Researcher: The target is a GAF domain-containing protein from bacteria, and the sequence may be just one of its domains.
Target: MAQDYFRALRDVALVINSSLEPKEVLHKITEQTAATMGCKASTIRLLDSTGRFLLPSAASGLSGTYMRKGPVEVKRSGLDGEVLAGKTIHLKDATADGRFQYPESAKAEGLVSVLSAPLMADGKAIGLIRVYSDVERDFTPDEQTFMEAVAAISALAIENARLHEALRNNYELMAKHAYSVYED
Starting binder: MSDFNVSYKVDLFEFEGEKYPALIIYFRNDYSDKSLIFIDKEGDGRFDYMFLRDDGDRFYLYLKRRR
All structures and binding outcomes discussed here come from a structure prediction model; none has been measured in an assay.

The first candidate carries three edits: V to L at position 6, F to W at position 27 and L to Y at position 63. In the starting binder, V6 touches the target's I16 and A157, F27 sits against I153, L156, A157 and N160, and L63 rests on E148 and A149. What happens?

Modeller: The modelled interface deteriorates badly, so the starting binder remains the working design. The model doesn't settle on a reliable pose, which leaves no new contacts to read. Tryptophan is larger than phenylalanine and may not fit where F27 meets four target residues, but three edits came together and the loss can't be pinned on one.

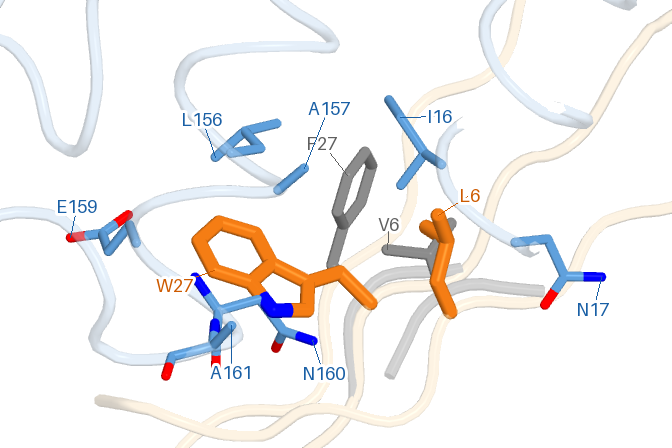
Close-up of F to W at position 27 and V to L at position 6, laid onto the earlier design's pose, with old side chains gray, new ones orange and target residues including I16, A157 and N160 blue. The close-ups each come from a single predicted structure, whose polar contacts are dashed; some don't hold up in repeat predictions, and the text doesn't count them.

Researcher: The next candidate has R to T at position 28 and L to W at position 63. The binder's R28 makes a hydrogen bond to the target's N160 through its backbone, and L63 lies on E148 and A149.

Modeller: It is predicted to bind worse, and the working design stays put. Again there is no dependable pose. R28's hydrogen bond doesn't use its side chain, so threonine needn't abolish it. The bulk of tryptophan at 63 is a possible culprit, though the two edits aren't separated.

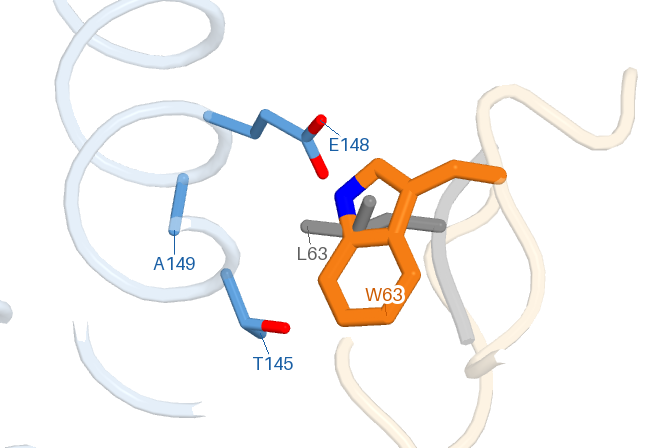
Close-up of L to W at position 63, with the target's T145, E148 and A149.

Researcher: Now F to Y at position 4, with F to W at position 38. F4 reaches a broad, mostly nonpolar patch of the target: I16, P22, V25, A157, I158, A161 and L163. Its backbone also hydrogen-bonds to N160. F38 touches L9, A149 and I153.

Modeller: Predicted binding is much weaker, and neither edit is kept. The new pose is too uncertain to interpret. One plausible reason is that tyrosine brings a polar hydroxyl to a patch that is largely greasy, but the edit at 38 could matter as much.

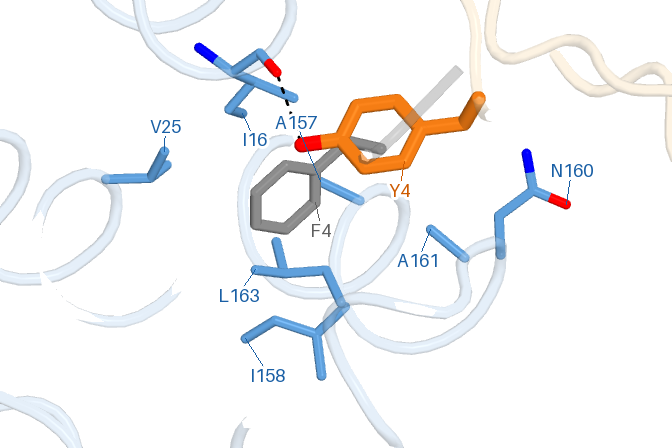
Close-up of F to Y at position 4, with target residues including I16, V25, A157 and L163.

Researcher: This candidate pairs N to S at position 29 with L to G at position 63. N29 hydrogen-bonds to the target's N160, at both its backbone and its side chain. L63 still covers E148 and A149.

Modeller: The modelled interaction gets much weaker, so the working design is unchanged. No trustworthy contacts emerge. Glycine has no side chain with which to replace leucine's nonpolar contact, which may contribute; the effect of serine can't be told apart from it.

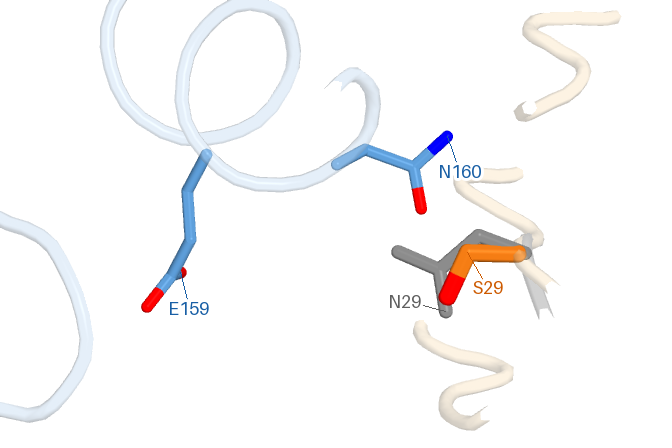
Close-up of N to S at position 29, laid onto the earlier design's pose, with the target's E159 and N160.

Researcher: Serine at position 29 returns here, alongside L to Q at position 23 and R to K at position 65. L23 touches the target's F6, L9 and R10, N29 has its hydrogen bonds to N160, and R65 forms a salt bridge with D142.

Modeller: Predicted binding is weaker, and the candidate is set aside. The pose is again unreliable. Lysine keeps the positive charge at 65, whereas glutamine puts a polar group beside F6 and L9. That makes L23Q a reasonable suspect, but not a proven one.

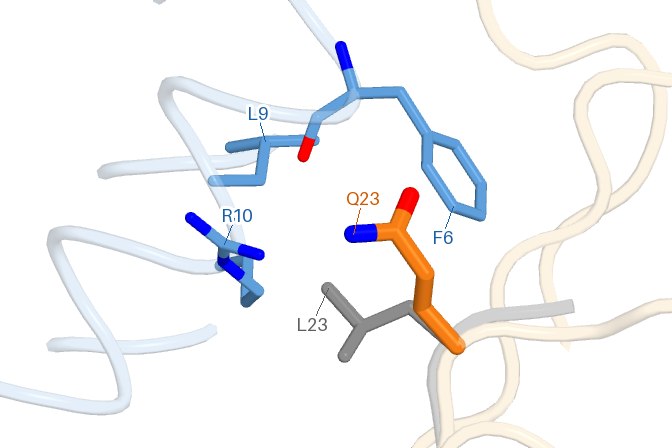
Close-up of L to Q at position 23, laid onto the earlier design's pose, with the target's F6, L9 and R10.

Researcher: What about F to Y at position 27 with L to Q at position 63? F27 contacts I153, L156, A157 and N160 on the target, and L63 contacts E148 and A149.

Modeller: The modelled interface deteriorates sharply, and the working design carries on as before. There is no firm pose to compare. Both edits add polarity where the old side chains made nonpolar contacts, which may be the trouble, but their shares are unknown.

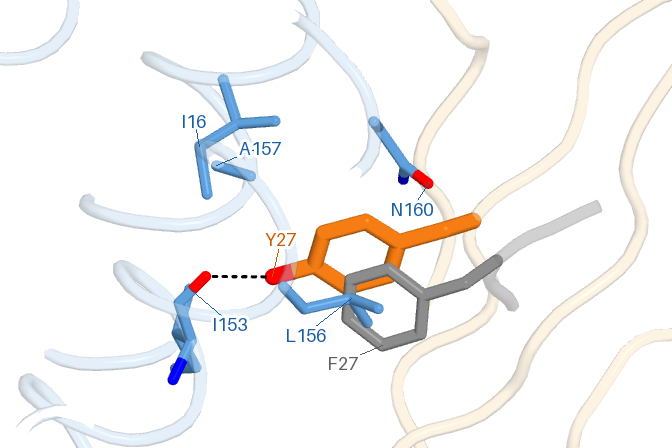
Close-up of F to Y at position 27, with target residues including I153, L156, A157 and N160.

Researcher: Three edits next: L to D at position 36, R to N at position 46 and L to K at position 63. L36 sits among the target's A152, I153 and L156. R46 touches Y5, hydrogen-bonds through its side chain to the backbone of Q3 and forms a salt bridge with D142. L63 meets E148 and A149.

Modeller: This one is predicted to bind far worse, and nothing is carried forward. The model gives no pose worth reading. Aspartate would place a negative charge among nonpolar residues at 36, a likely handicap. The other two edits may add to it.

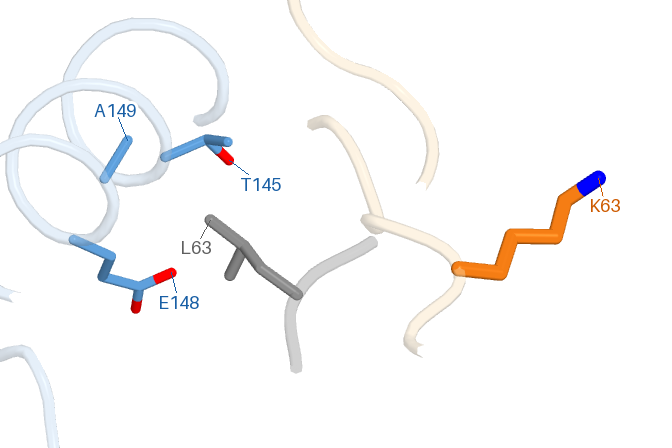
Close-up of L to K at position 63, laid onto the earlier design's pose, with the target's T145, E148 and A149.

Researcher: The following candidate combines F to L at position 4, N to K at position 5 and G to R at position 45. F4 has its wide nonpolar patch and a backbone hydrogen bond to N160. N5 also bonds to N160 through its backbone, and G45 shares a backbone-to-backbone hydrogen bond with the target's F6.

Modeller: The modelled interface improves greatly, and all three edits enter the working design. L4 makes fewer contacts than F4 did, keeping to A157 and N160, while K5 only grazes N17. R45 gains a salt bridge with the target's D4 and a backbone hydrogen bond with Y5. The binder's M1 now also reaches P22 and A161. The new pairing of opposite charges at 45 probably helps, though the edits haven't been tested singly.

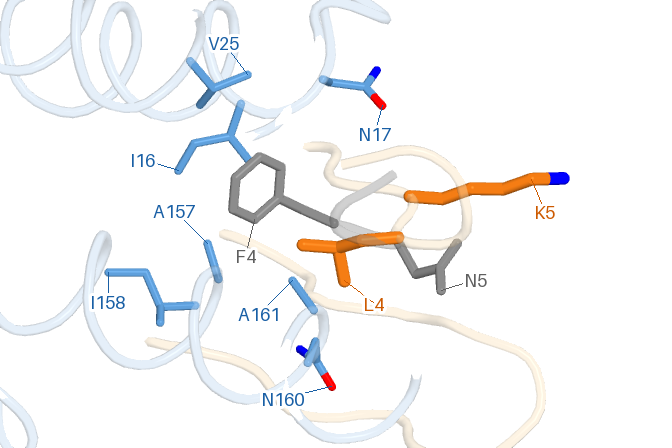
Close-up of F to L at position 4 and N to K at position 5, with target residues including I16, N17, A157 and N160.

Researcher: From that working design, R to H at position 46 is joined by R to Q at position 65. Both arginines form salt bridges with the target's D142, and R46 also touches Y5 and bonds to the backbone of Q3.

Modeller: Predicted binding becomes much weaker, so both arginines stay. H46 retains the bond to Q3's backbone and the contact with Y5, and Q65 makes a hydrogen bond to D142. Neither salt bridge survives. Losing positive charge around an acidic residue is the likely reason, with the two positions changed together.

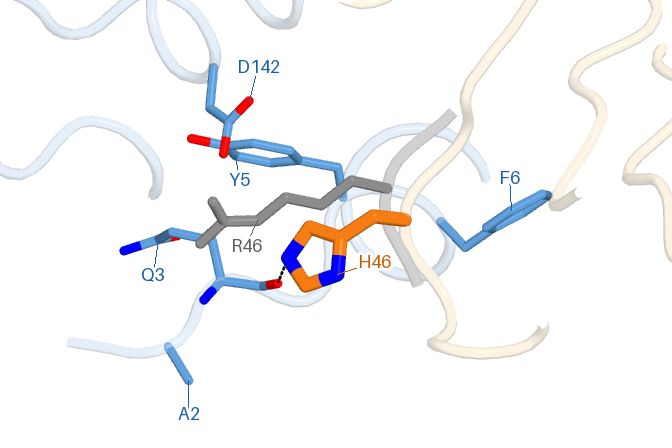
Close-up of R to H at position 46, with target residues including Q3, Y5 and D142.

Researcher: Next come L to A at position 36 and R to Y at position 67. L36 is in contact with A152, I153 and L156, while R67 has only a marginal contact with the target's P141.

Modeller: The modelled interaction gets much weaker, and the working design is retained. A36 has only a faint contact with L156, and Y67 does no more at P141 than arginine did. The shorter side chain at 36 gives up nonpolar contact, which probably accounts for at least part of the loss.

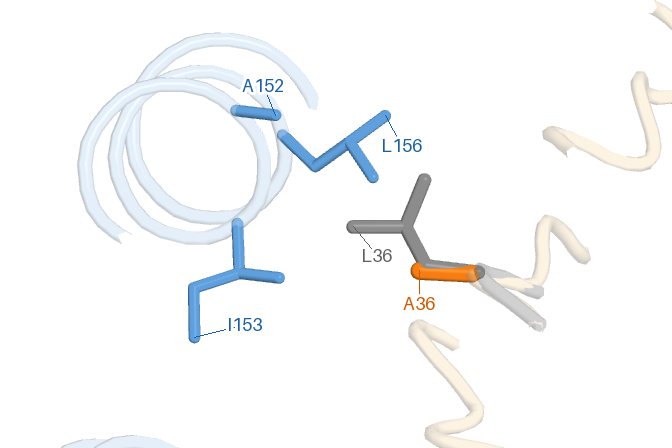
Close-up of L to A at position 36, with the target's A152, I153 and L156.

Researcher: N to S at position 29 and R to K at position 65 come back, this time without an edit at 23. In the working design N29 hydrogen-bonds to N160 and H164 and touches H164; R65 has its salt bridge with D142.

Modeller: The candidate is predicted to bind better, so S29 and K65 are carried forward. S29 keeps a hydrogen bond to N160 but loses H164. K65 preserves the salt bridge with D142 and adds contact with P141. Retaining the positive charge likely makes the swap at 65 tolerable. The earlier candidate with these edits also had L23Q and a different background, so the contrast doesn't settle which factor mattered.

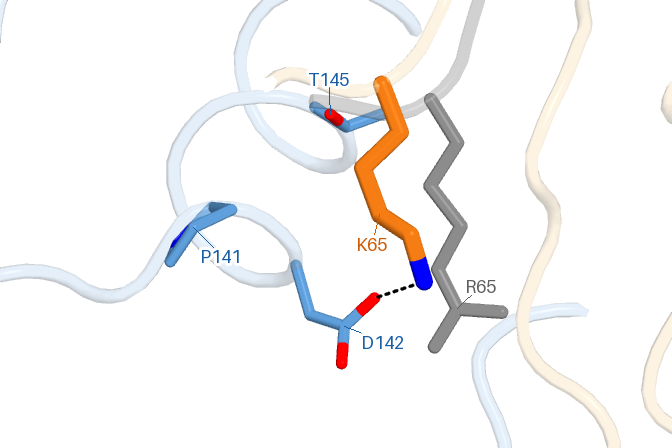
Close-up of R to K at position 65, with the target's P141, D142 and T145.

Researcher: Suppose position 4 goes from L back to F, and position 45 from R back to G. L4 now touches I16, A157 and N160. R45 contacts D4 and F6, with a salt bridge to D4 and backbone hydrogen bonds to Y5 and F6.

Modeller: The modelled interface deteriorates severely, and L4 and R45 remain. No confident arrangement replaces the old one. Glycine can't form the salt bridge with D4, a probable cost. The result supports keeping the pair, without saying how much each residue contributes.

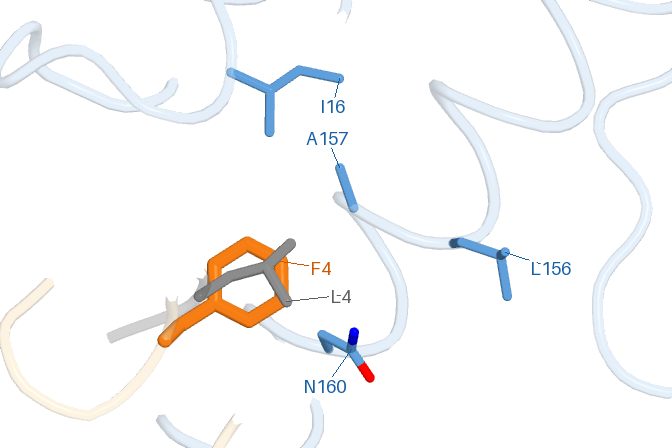
Close-up of L to F at position 4, with the target's I16, L156, A157 and N160.

Researcher: This candidate has M to W at position 1 and F to A at position 27. M1 is only just in reach of H164 and R168, while F27 contacts I16, I153 and L156.

Modeller: Predicted binding is far weaker, and the working design is kept. W1 actually gains contact with P22, V25, L26, A157 and A161, but A27 is left with a slight touch on L156. The lost aromatic surface at 27 may outweigh the gain at 1, though the pair can't be untangled.

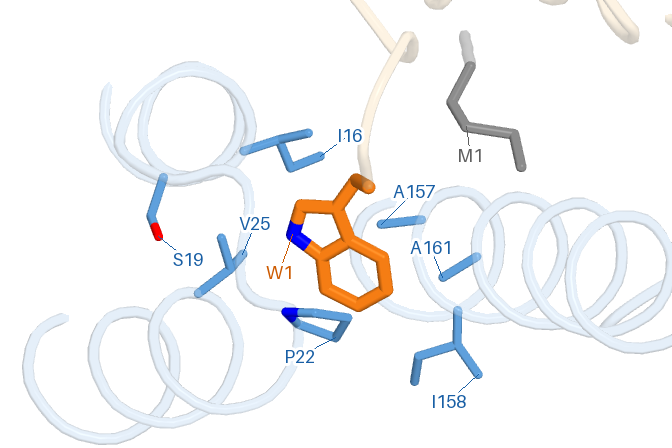
Close-up of M to W at position 1, the old binder laid onto the new pose, with target residues including P22, V25, A157 and A161.

Researcher: Consider Y to M at position 31 with D to W at position 40. Y31 touches L163, H164 and L167, and its side chain hydrogen-bonds to the backbone of H164. D40 rests against the target's F6.

Modeller: It is predicted to bind much worse, leaving the working design as it is. The pose can't be relied on. Methionine can't make tyrosine's hydroxyl hydrogen bond, a possible cause, but the large change at 40 is an equally open one.

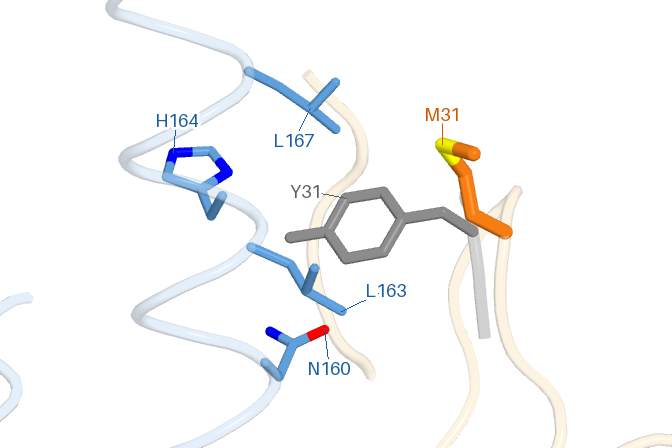
Close-up of Y to M at position 31, laid onto the earlier design's pose, with the target's N160, L163, H164 and L167.

Researcher: Here are K to N at position 5, F to I at position 38 and Y to I at position 62. K5 barely reaches N17, F38 touches L9 and A149, and Y62's side chain hydrogen-bonds to the backbone of the target's M120.

Modeller: The modelled interaction weakens greatly, and none of the three is adopted. N5 is as marginal as K5. I38 holds L9 and gains F6 but drops A149, and I62 loses the bond to M120 for a faint contact with A152. Losing the aromatic ring at 38 and the polar group at 62 could both hurt; the contacts don't rank them.

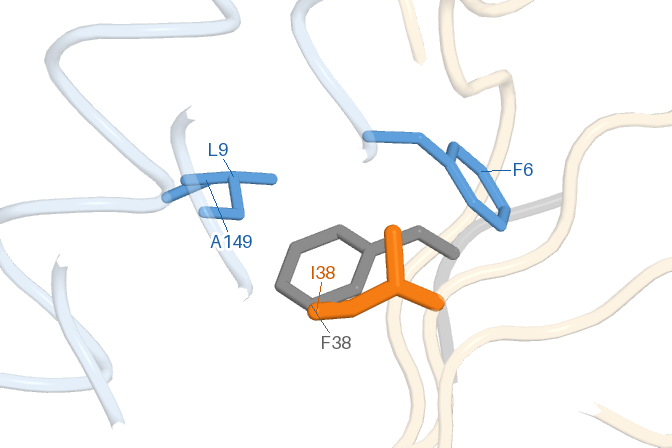
Close-up of F to I at position 38, with the target's F6, L9 and A149.

Researcher: And S to P at position 2 with V to E at position 10? S2 is at the edge of reach of H164, and V10 has no steady contact with the target.

Modeller: Predicted binding is stronger, and both edits join the working design. P2 now touches L20, P22 and H164, and E10 meets F6. M1 gains backbone hydrogen bonds with I16 and S19, while K65 loses some of its packing. Proline's nonpolar ring suits L20 and P22, which may help. Why glutamate would be favored beside F6 isn't clear from the contacts.

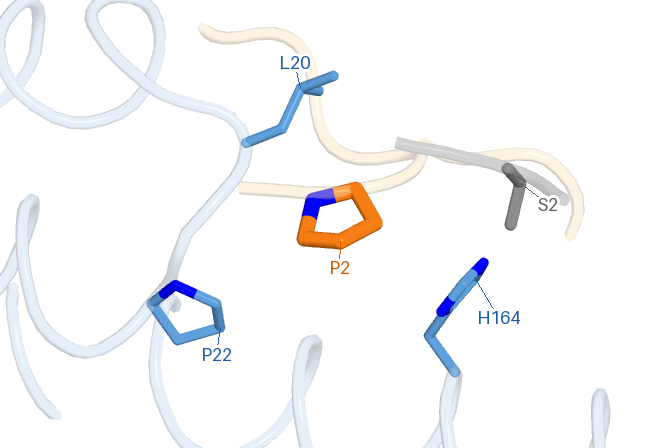
Close-up of S to P at position 2, the old binder laid onto the new pose, with the target's L20, P22 and H164.

Researcher: Which design is best overall, and how does it compare with the start?

Modeller: It is the last one, carrying L4, K5, R45, S29, K65, P2 and E10 together. It is predicted to bind far better than the starting binder, with a confident modelled interface.
Final binder: MPDLKVSYKEDLFEFEGEKYPALIIYFRSDYSDKSLIFIDKEGDRRFDYMFLRDDGDRFYLYLKKRR

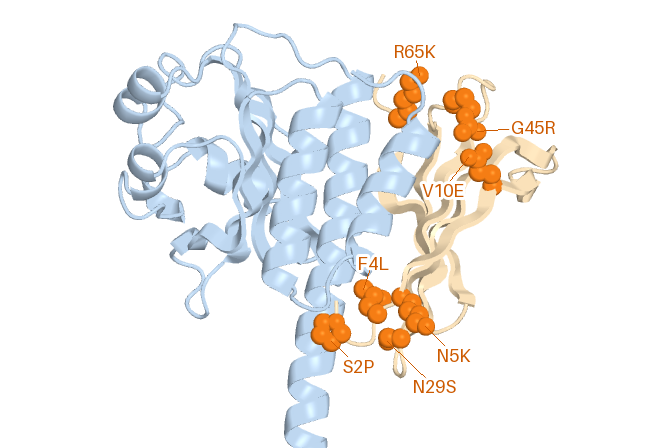
The whole final complex, with the target pale blue, the binder pale orange and the side chains that differ from the start shown as orange spheres.

Researcher: So what does this target want from a binder?

Modeller: The predictions favor a nonpolar core with positive charge at its edge. In the core, binder residues F27, L36 and F38 meet target residues such as I153, L156, A152, L9 and A149. Every candidate that changed one of them lost, whether the replacement was larger, smaller or polar, although always alongside other edits. Leucine at 63 has the same record against five replacements, so it is best left alone. L23, beside F6, is a more tentative case, with one unfavorable trial in company.

At the edge, the predictions favor basic side chains facing the target's acids: R45 toward D4, and R46 and K65 toward D142. Lysine serves at 65, but the candidate that removed the positive charge from both 46 and 65 did much worse.

At the binder's start, L4 is favored in combination with R45, and nonpolar M1 and P2 fit the surface around P22. Serine at 29 is acceptable in the later background, where it still bonds to N160. Y31 and Y62 are prudent to keep, since each was lost only in a losing combination.

What to avoid, then, is polar or charged groups in the core, trimming its large side chains, and giving up positive charge near D4 and D142. Adding contacts at one end, as W1 did, is no assurance of a better prediction when a core residue is lost too.